# Designing a minibinder against a Gracilibacillus response regulator

Our target was a response regulator from Gracilibacillus: MQKTVLVVDDQMGIRLLLEEVIQSEGYQVELAMNGREADEFIQKKAPDLIILDYKLPIIDGATLLKQLEDQGLMIPTIVMSGLPERAQEQVKGIKSVKKITEKPFQLDDMRQMVHSLLRE

We started from this minibinder: SKTEELKRRNVEEIKRRLAEEEGVSEELIEEGVELFLILLNRPEPTRAQMEELADYVVKAIAKMAQ

The two are predicted to dock like this:
């Protein structure tokens, strides 16, 4: 069964670039531009991994992840941030957050994190 | 430097490939170049790393035009 990655970022170039990279590794990719779209997708079908920009319009990333955990949805999540120290403070205690990575990110690092978290 | 020359060559290649794509405006080409430079922001990128990133940028920008 093919694994699905949800990419959540308000920057279209980043979303589409990550889609190309992750699809080339053999995963299905779904895209969301904000926390509301991400929540709508997750409620219909929980992905196997979330890659999430820390700073999202509408519903921020930490709020979204806390709400999902309160519902019992423990989806492994990679958080991207231009300010990783601040993101770490805001997501402290959120168990689904498995990695925090800097933006800009390196493609090799992103591929390795995705593979590591999705390995069977 | 050699690294700067390779960056310049990849920027020109991105522009050339995107100019051949239907629906890609000069504004989108500029976005592609900026995306490449932002994501290449590392010390000592290899030639292969630059070329791989350039390929993904071209694909992503071409999709944006659709």
């Amino acid at each position: 069964m093919q694994k699905t990655v949800l990419v959540v970022d308000d920057q279209m170039g980043i979303r589409l670039l990550l889609e190309e990279v992750i699809q080339s590794e053999g995963y299905q990719v779904e895209l969301a531009m904000n926390g509301r779209e991400a929540d709508e997708f997750i409620q219909k079908k929980a992905p196997d991994l979330i890659i999430l920009d820390y700073k999202l319009p509408i519903i921020d990333g930490a709020t979204l992840l806390k709400q999902l955990e309160d519902q019992g949805l423990m989806i492994p999540t990679i958080v991207m941030s231009g300010l990783p120290e601040r993101a770490q403070e805001q997501v402290k205690g959120i168990k689904s957050v498995k990695k925090i990575t800097e933006k800009p990110f390196q493609l090799d690092d992103m591929r390795q994190m995705v593979h590591s978290l999705l390995r069977e | 430097s050699k690294t700067e020359e390779l960056k310049r060559r990849n920027v020109e290649e991105i522009k050339r490939r995107l100019a051949e794509e239907e629906g890609v405006s000069e504004e989108l080409i500029e976005e592609g170049v900026e995306l490449f430079l932002i994501l290449l922001n590392r010390p000592e990128p290899t030639r292969a790393q630059m070329e791989e990133l350039a390929d993904y940028v071209v694909k992503a920008i071409a999709k944006m035009a659709q």

All structures and binding changes here were predicted by computer, and none was measured in the lab.

## 1. Binder positions 53, 60 and 63

We began with Leu53Asp, Ala60Tyr and Lys63Asn. Leu53 had rested on the target's Leu107, and Ala60 on its Leu16 and Leu17. Lys63 had touched target Leu16 and formed salt bridges with Glu19 and Glu20.

The mutant ranked far worse and could not be placed reliably. Charge and bulk beside the target's leucines may have contributed, as may the loss of a positive partner for its glutamates.

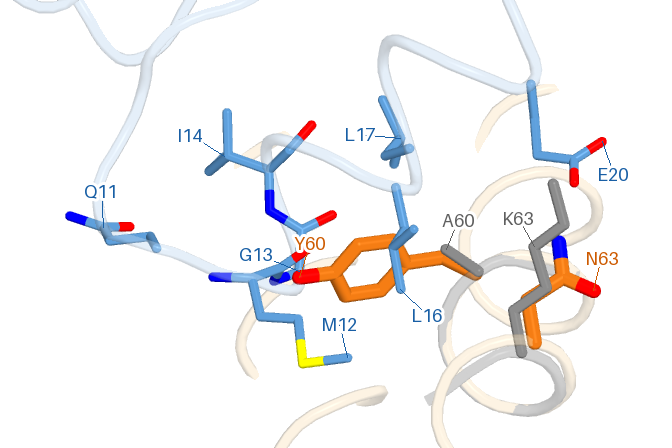
Ala60Tyr and Lys63Asn laid onto the earlier pose near target Leu16, Leu17 and Glu20, with old side chains gray, new ones orange and target residues blue. Each close-up shows one of several predicted models, with close polar atoms joined by dashes; a bond that most other predictions lack is treated as absent in the text.

## 2. Binder positions 52 and 60

Next came Glu52Asp and Ala60Ser. Glu52 had paired with the target's Arg111, close to Asp108, while Ala60 lay against its leucines.

The calculation strongly disfavored this pair, and no dependable pose emerged. Perhaps serine's hydroxyl suited that greasy surface poorly, but we could not separate the two effects.

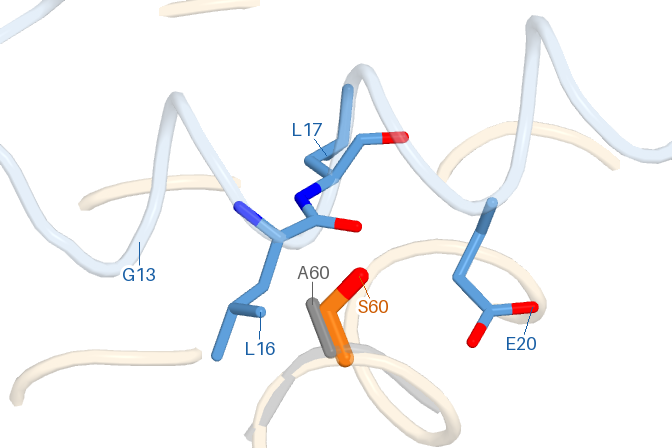
Ala60Ser laid onto the earlier pose beside target Leu16 and Leu17.

## 3. Binder positions 2, 39 and 56

Now consider Lys2Glu, Leu39Tyr and Tyr56Leu. Lys2 had no lasting contact, while Leu39 sat against the target's Ile14, Leu17, Pro104 and Phe105. Tyr56 covered target Leu17, Glu20, Val21 and Leu107 and hydrogen-bonded to Ser24.

This mutant ranked better and became the best design so far. Tyr39 kept leucine's partners, Leu56 retained only target Glu20, and Glu2 stayed out of contact. The binder's Asn41 gained a hydrogen bond to the Pro104 backbone, and its Met64 reached Gly13. Tyrosine may have filled the hydrophobic patch more fully, though no substitution was tested alone.

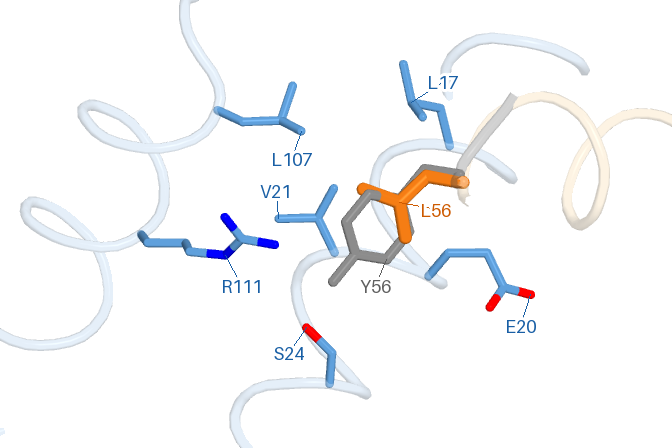
Tyr56Leu among target Leu17, Glu20, Val21, Ser24 and Leu107.

## 4. Binder positions 31, 52 and 60

Onto that design went Glu31Ala, Glu52Gln and Ala60Arg. Glu31 had grazed the target's Gly13, Glu52 had paired with its Arg111, and Ala60 had touched its Leu16.

The combination was expected to hurt badly, and its placement was uncertain. Glutamine could not form a salt bridge, and arginine plausibly crowded the space alanine had occupied.

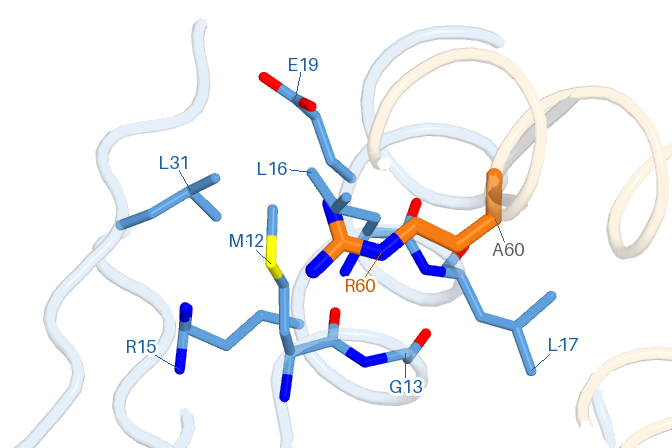
Ala60Arg laid onto the earlier pose near target Gly13, Leu16 and Leu17.

## 5. Binder positions 38 and 62

Then we had Ile38Thr and Ala62Val. Ile38 had leaned on the target's Pro104, and Ala62 had no consistent partner.

The modelled interaction got stronger, making this the best design so far. Thr38, branched like isoleucine, still met the proline, and Val62 made no regular contact. The contacts did not explain the gain.

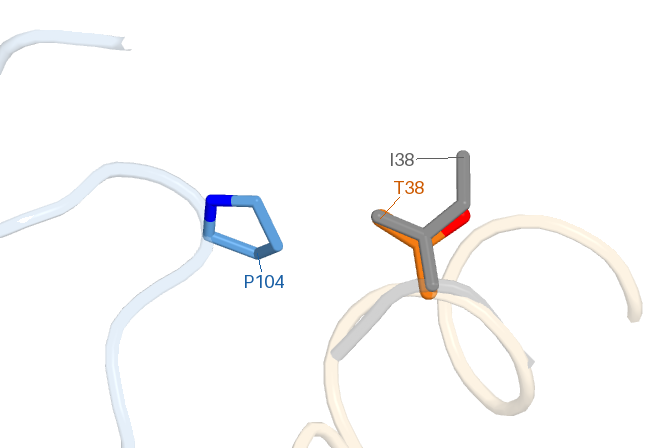
Ile38Thr beside target Pro104.

## 6. Binder positions 52 and 53

Glu52Asn and Leu53Lys changed neighbors that had contacted the target's Arg111 and Leu107, respectively.

The mutant ranked much worse. Asn52 offered Arg111 a hydrogen bond in place of the salt bridge. Lys53 still touched Leu107 and hydrogen-bonded to target Gln106, while the binder's Asn41 lost its packing on Pro104. Removing an acid and adding a base near the target's arginine probably made a poor exchange.

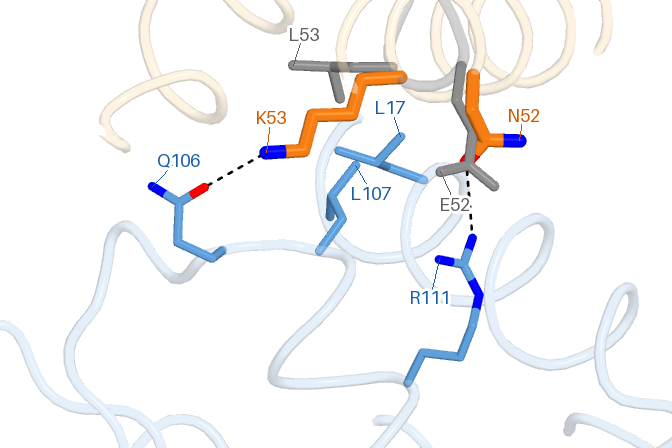
Glu52Asn and Leu53Lys near target Gln106, Leu107 and Arg111.

## 7. Binder positions 39 and 60

With Tyr39Arg and Ala60Gly, we changed the ring on the target's Ile14, Leu17, Pro104 and Phe105, and the methyl group on its Leu16.

This pair was heavily disfavored, with no trustworthy pose. Arginine likely fitted the hydrophobic patch badly, and glycine may have loosened the binder's third helix.

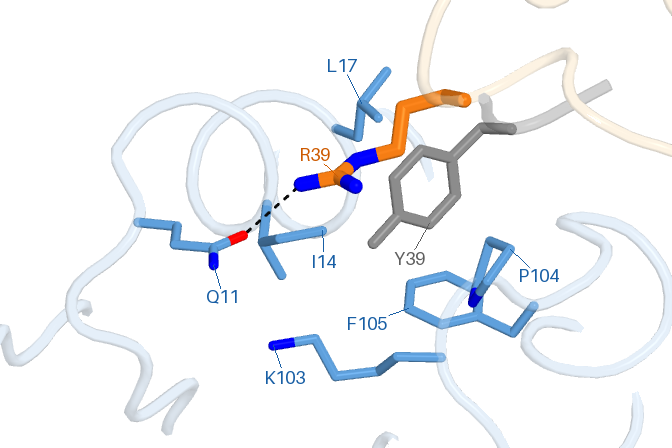
Tyr39Arg near target Ile14, Leu17, Pro104 and Phe105.

## 8. Binder positions 42, 52 and 59

The next mutant carried Arg42Glu, Glu52Asp and Lys59Gln. Arg42, in a loop, had packed against and hydrogen-bonded to the target's Gln106. Glu52 had paired with its Arg111, and Lys59 had rested on its Glu20.

The calculation favored this mutant, which became the best design so far. Glu42 still touched Gln106, Asp52 kept the salt bridge, and Gln59 stayed on Glu20. The binder's Gln49 gained a hydrogen bond to Asp108, and its Asn41 shifted its packing from Pro104 to Gln106. These contacts may have offset having both new acids near the target's negative Asp108. Notice that Glu52Asp was tolerated here, which pointed toward Ala60Ser as the problem in mutant 2.

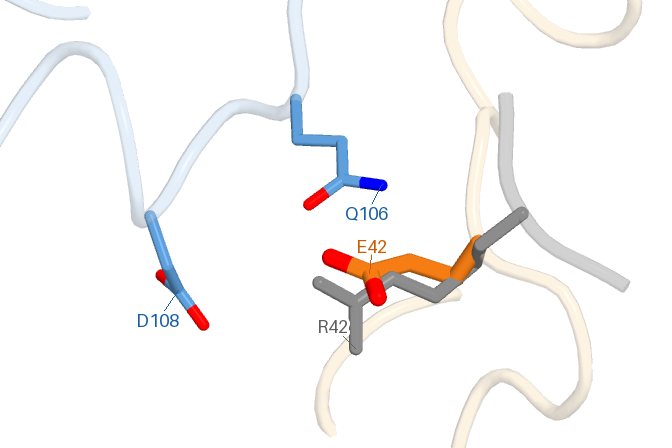
Arg42Glu beside target Gln106 and Asp108.

## 9. Binder positions 35, 39 and 64

We moved on to Leu35Phe, Tyr39Phe and Met64Ala. Leu35 had lain over the target's Gly13, Tyr39 on its hydrophobic patch, and Met64 across its Met12, Gly13 and Leu16.

The ranking fell sharply, and the binder had no convincing placement. A ring at 35 may have been too bulky, while alanine probably lacked methionine's reach.

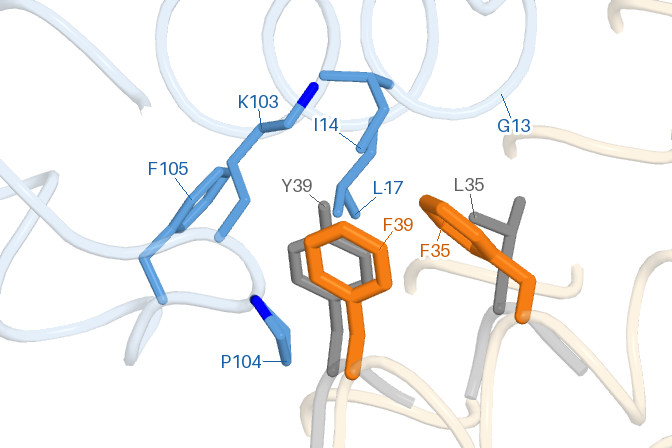
Leu35Phe and Tyr39Phe near target Gly13, Ile14, Leu17 and Phe105.

## 10. Binder positions 60, 63 and 64

Ala60Lys, Lys63Arg and Met64Thr altered the end of the third helix. Ala60 and Met64 had shared the target's Leu16. Lys63 had paired with its Glu19 and Glu20 and hydrogen-bonded to its Gln23.

Predicted binding weakened greatly, and the pose was unreliable. Since arginine preserved the charge, the more polar residues at 60 and 64 were the likelier causes.

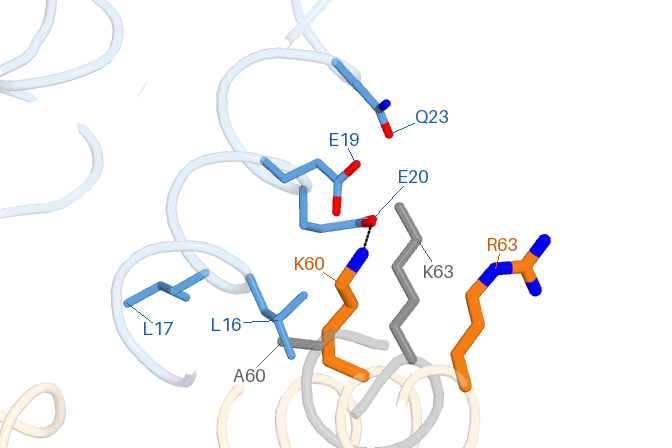
Ala60Lys and Lys63Arg near target Leu16, Glu19, Glu20 and Gln23.

## 11. Binder positions 38 and 39

Thr38Ser removed a methyl group from the residue on the target's Pro104. Tyr39Phe removed a hydroxyl from the ring on the adjoining patch.

This mutant ranked worse. Phe39 kept tyrosine's partners, but Ser38 only brushed Pro104, and the binder's Asn41 lost a backbone hydrogen bond to Gln106. A looser hold on this target loop seemed a reasonable explanation.

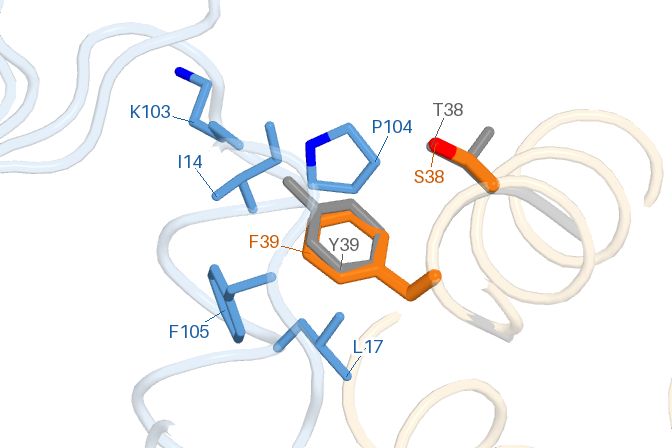
Thr38Ser and Tyr39Phe near target Ile14, Leu17, Pro104 and Phe105.

## 12. Binder positions 42 and 53

Next were Glu42Trp and Leu53Lys. Glu42 had touched the target's Gln106 near Asp108, and Leu53 its Leu107.

The substitutions were expected to hurt considerably, and no clear pose was found. Tryptophan may have crowded the loop, and we again had a charge where leucine had met leucine.

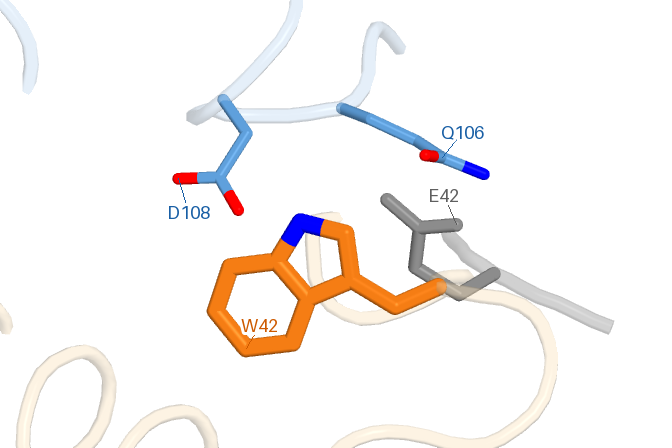
Glu42Trp beside target Gln106 and Asp108.

## 13. Binder positions 42, 57 and 64

Here we had Glu42Thr, Val57Phe and Met64Tyr. Glu42 had rested on the target's Gln106, Val57 had skimmed its Leu17, and Met64 had covered its Met12, Gly13 and Leu16.

The mutant ranked far lower, with its position on the target unresolved. The added rings may have prevented the helices from fitting closely.

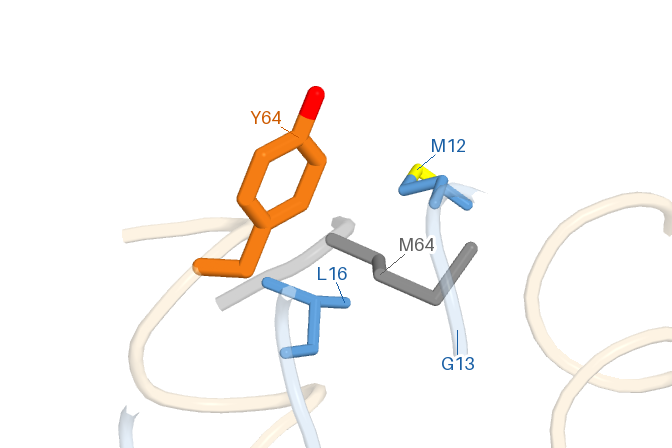
Met64Tyr near target Met12, Gly13 and Leu16.

## 14. Binder positions 35, 39 and 63

Leu35Phe and Tyr39Phe returned, now with Lys63Arg. The old residues had contacted the target's Gly13, its hydrophobic patch and its Glu19, Glu20 and Gln23, respectively.

The calculation strongly disfavored them and gave no secure placement. Phe39 had allowed a pose in mutant 11, so suspicion fell on Phe35, shared with mutant 9, without clearing Arg63.

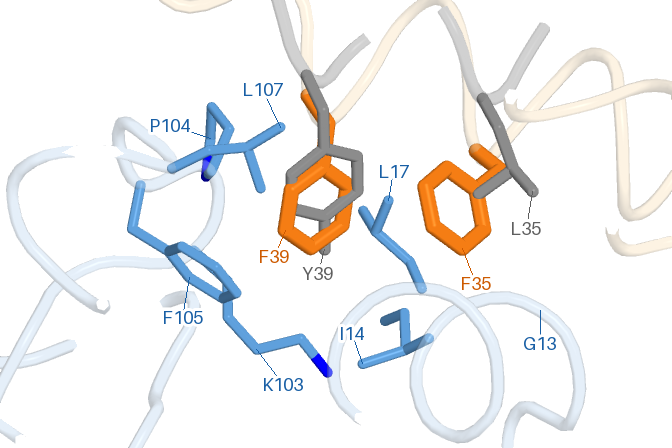
Leu35Phe and Tyr39Phe with target Gly13, Ile14, Leu17, Pro104 and Phe105.

## 15. Binder positions 56 and 64

Now take Leu56Gln and Met64Leu. Leu56 had lain against the target's Glu20 and Val21, and Met64 against its Met12, Gly13 and Leu16.

The modelled interaction became much weaker. Gln56 touched target Val21 and Leu107, and Leu64 no longer reached Gly13. The binder's Glu42 hydrogen-bonded to Gln106 and moved away from Asp108, but its Asn41 lost packing on Gln106 and its Gln49 lost the bond to Asp108. A polar amide among hydrophobic neighbors and a shorter reach at 64 may both have mattered.

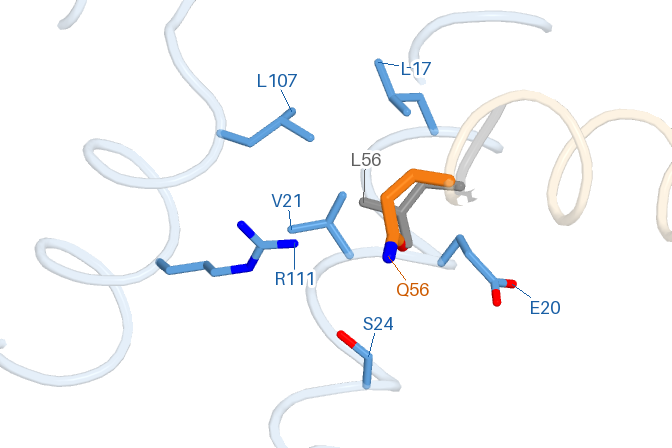
Leu56Gln among target Glu20, Val21 and Leu107.

## 16. Binder positions 59 and 63

Gln59Met and Lys63Met replaced residues that both touched the target's Glu20. Lys63 had also supplied the salt bridges to Glu19 and Glu20 and the hydrogen bond to Gln23.

This mutant ranked far worse. Met59 stayed on Glu20, but Met63 made only glancing contact with target Leu16 and Glu20. Losing lysine's charge was the likeliest reason.

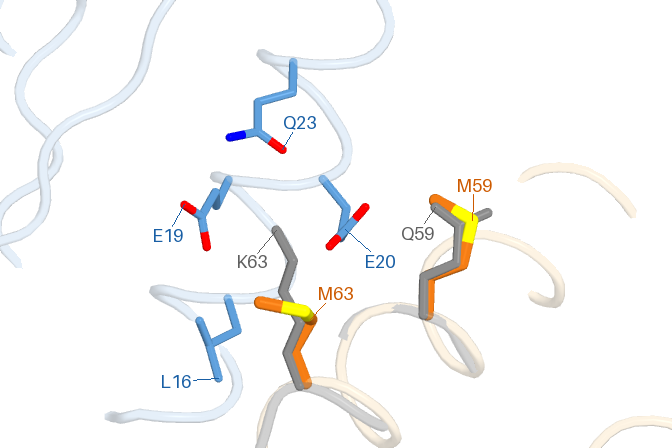
Gln59Met and Lys63Met near target Leu16, Glu19, Glu20 and Gln23.

## What the predictions favored

Mutant 8 was the overall best, ranking far above the start with a confidently predicted interface. It carried Lys2Glu, Ile38Thr, Leu39Tyr, Arg42Glu, Glu52Asp, Tyr56Leu, Lys59Gln and Ala62Val.

Here is its sequence: SETEELKRRNVEEIKRRLAEEEGVSEELIEEGVELFLTYLNEPEPTRAQMEDLADLVVQAIVKMAQ

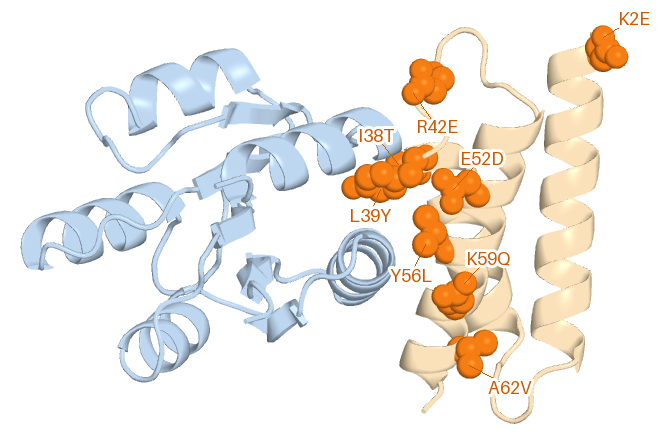
The final complex, with the target pale blue, the binder pale orange and side chains that differ from the start as orange spheres.

So what did this target want? Because substitutions always came in groups, our answers remain inferences.

The predictions favored closely fitting side chains on its hydrophobic surface. That meant binder Tyr39 on Ile14, Leu17, Pro104 and Phe105, Leu35 over Gly13, Leu53 on Leu107 and Leu56 on Val21. It also meant a small, nonpolar Ala60 on Leu16 and a long, flexible Met64 reaching Met12 and Gly13.

Around that surface, they favored complementary polar groups: the binder's Lys63 for Glu19 and Glu20, and an acid at 52 for Arg111. Its Thr38 and Asn41 held the target loop at Pro104 and Gln106, and its Gln49 hydrogen-bonded to Asp108.

The predictions argued against charge at binder positions 39 or 53, rings at 35 or 57, serine at 38, glutamine at 56 and neutral residues at 52. Every mutant that replaced the binder's Ala60, Lys63 or Met64 ranked far worse, so those were the first residues to preserve.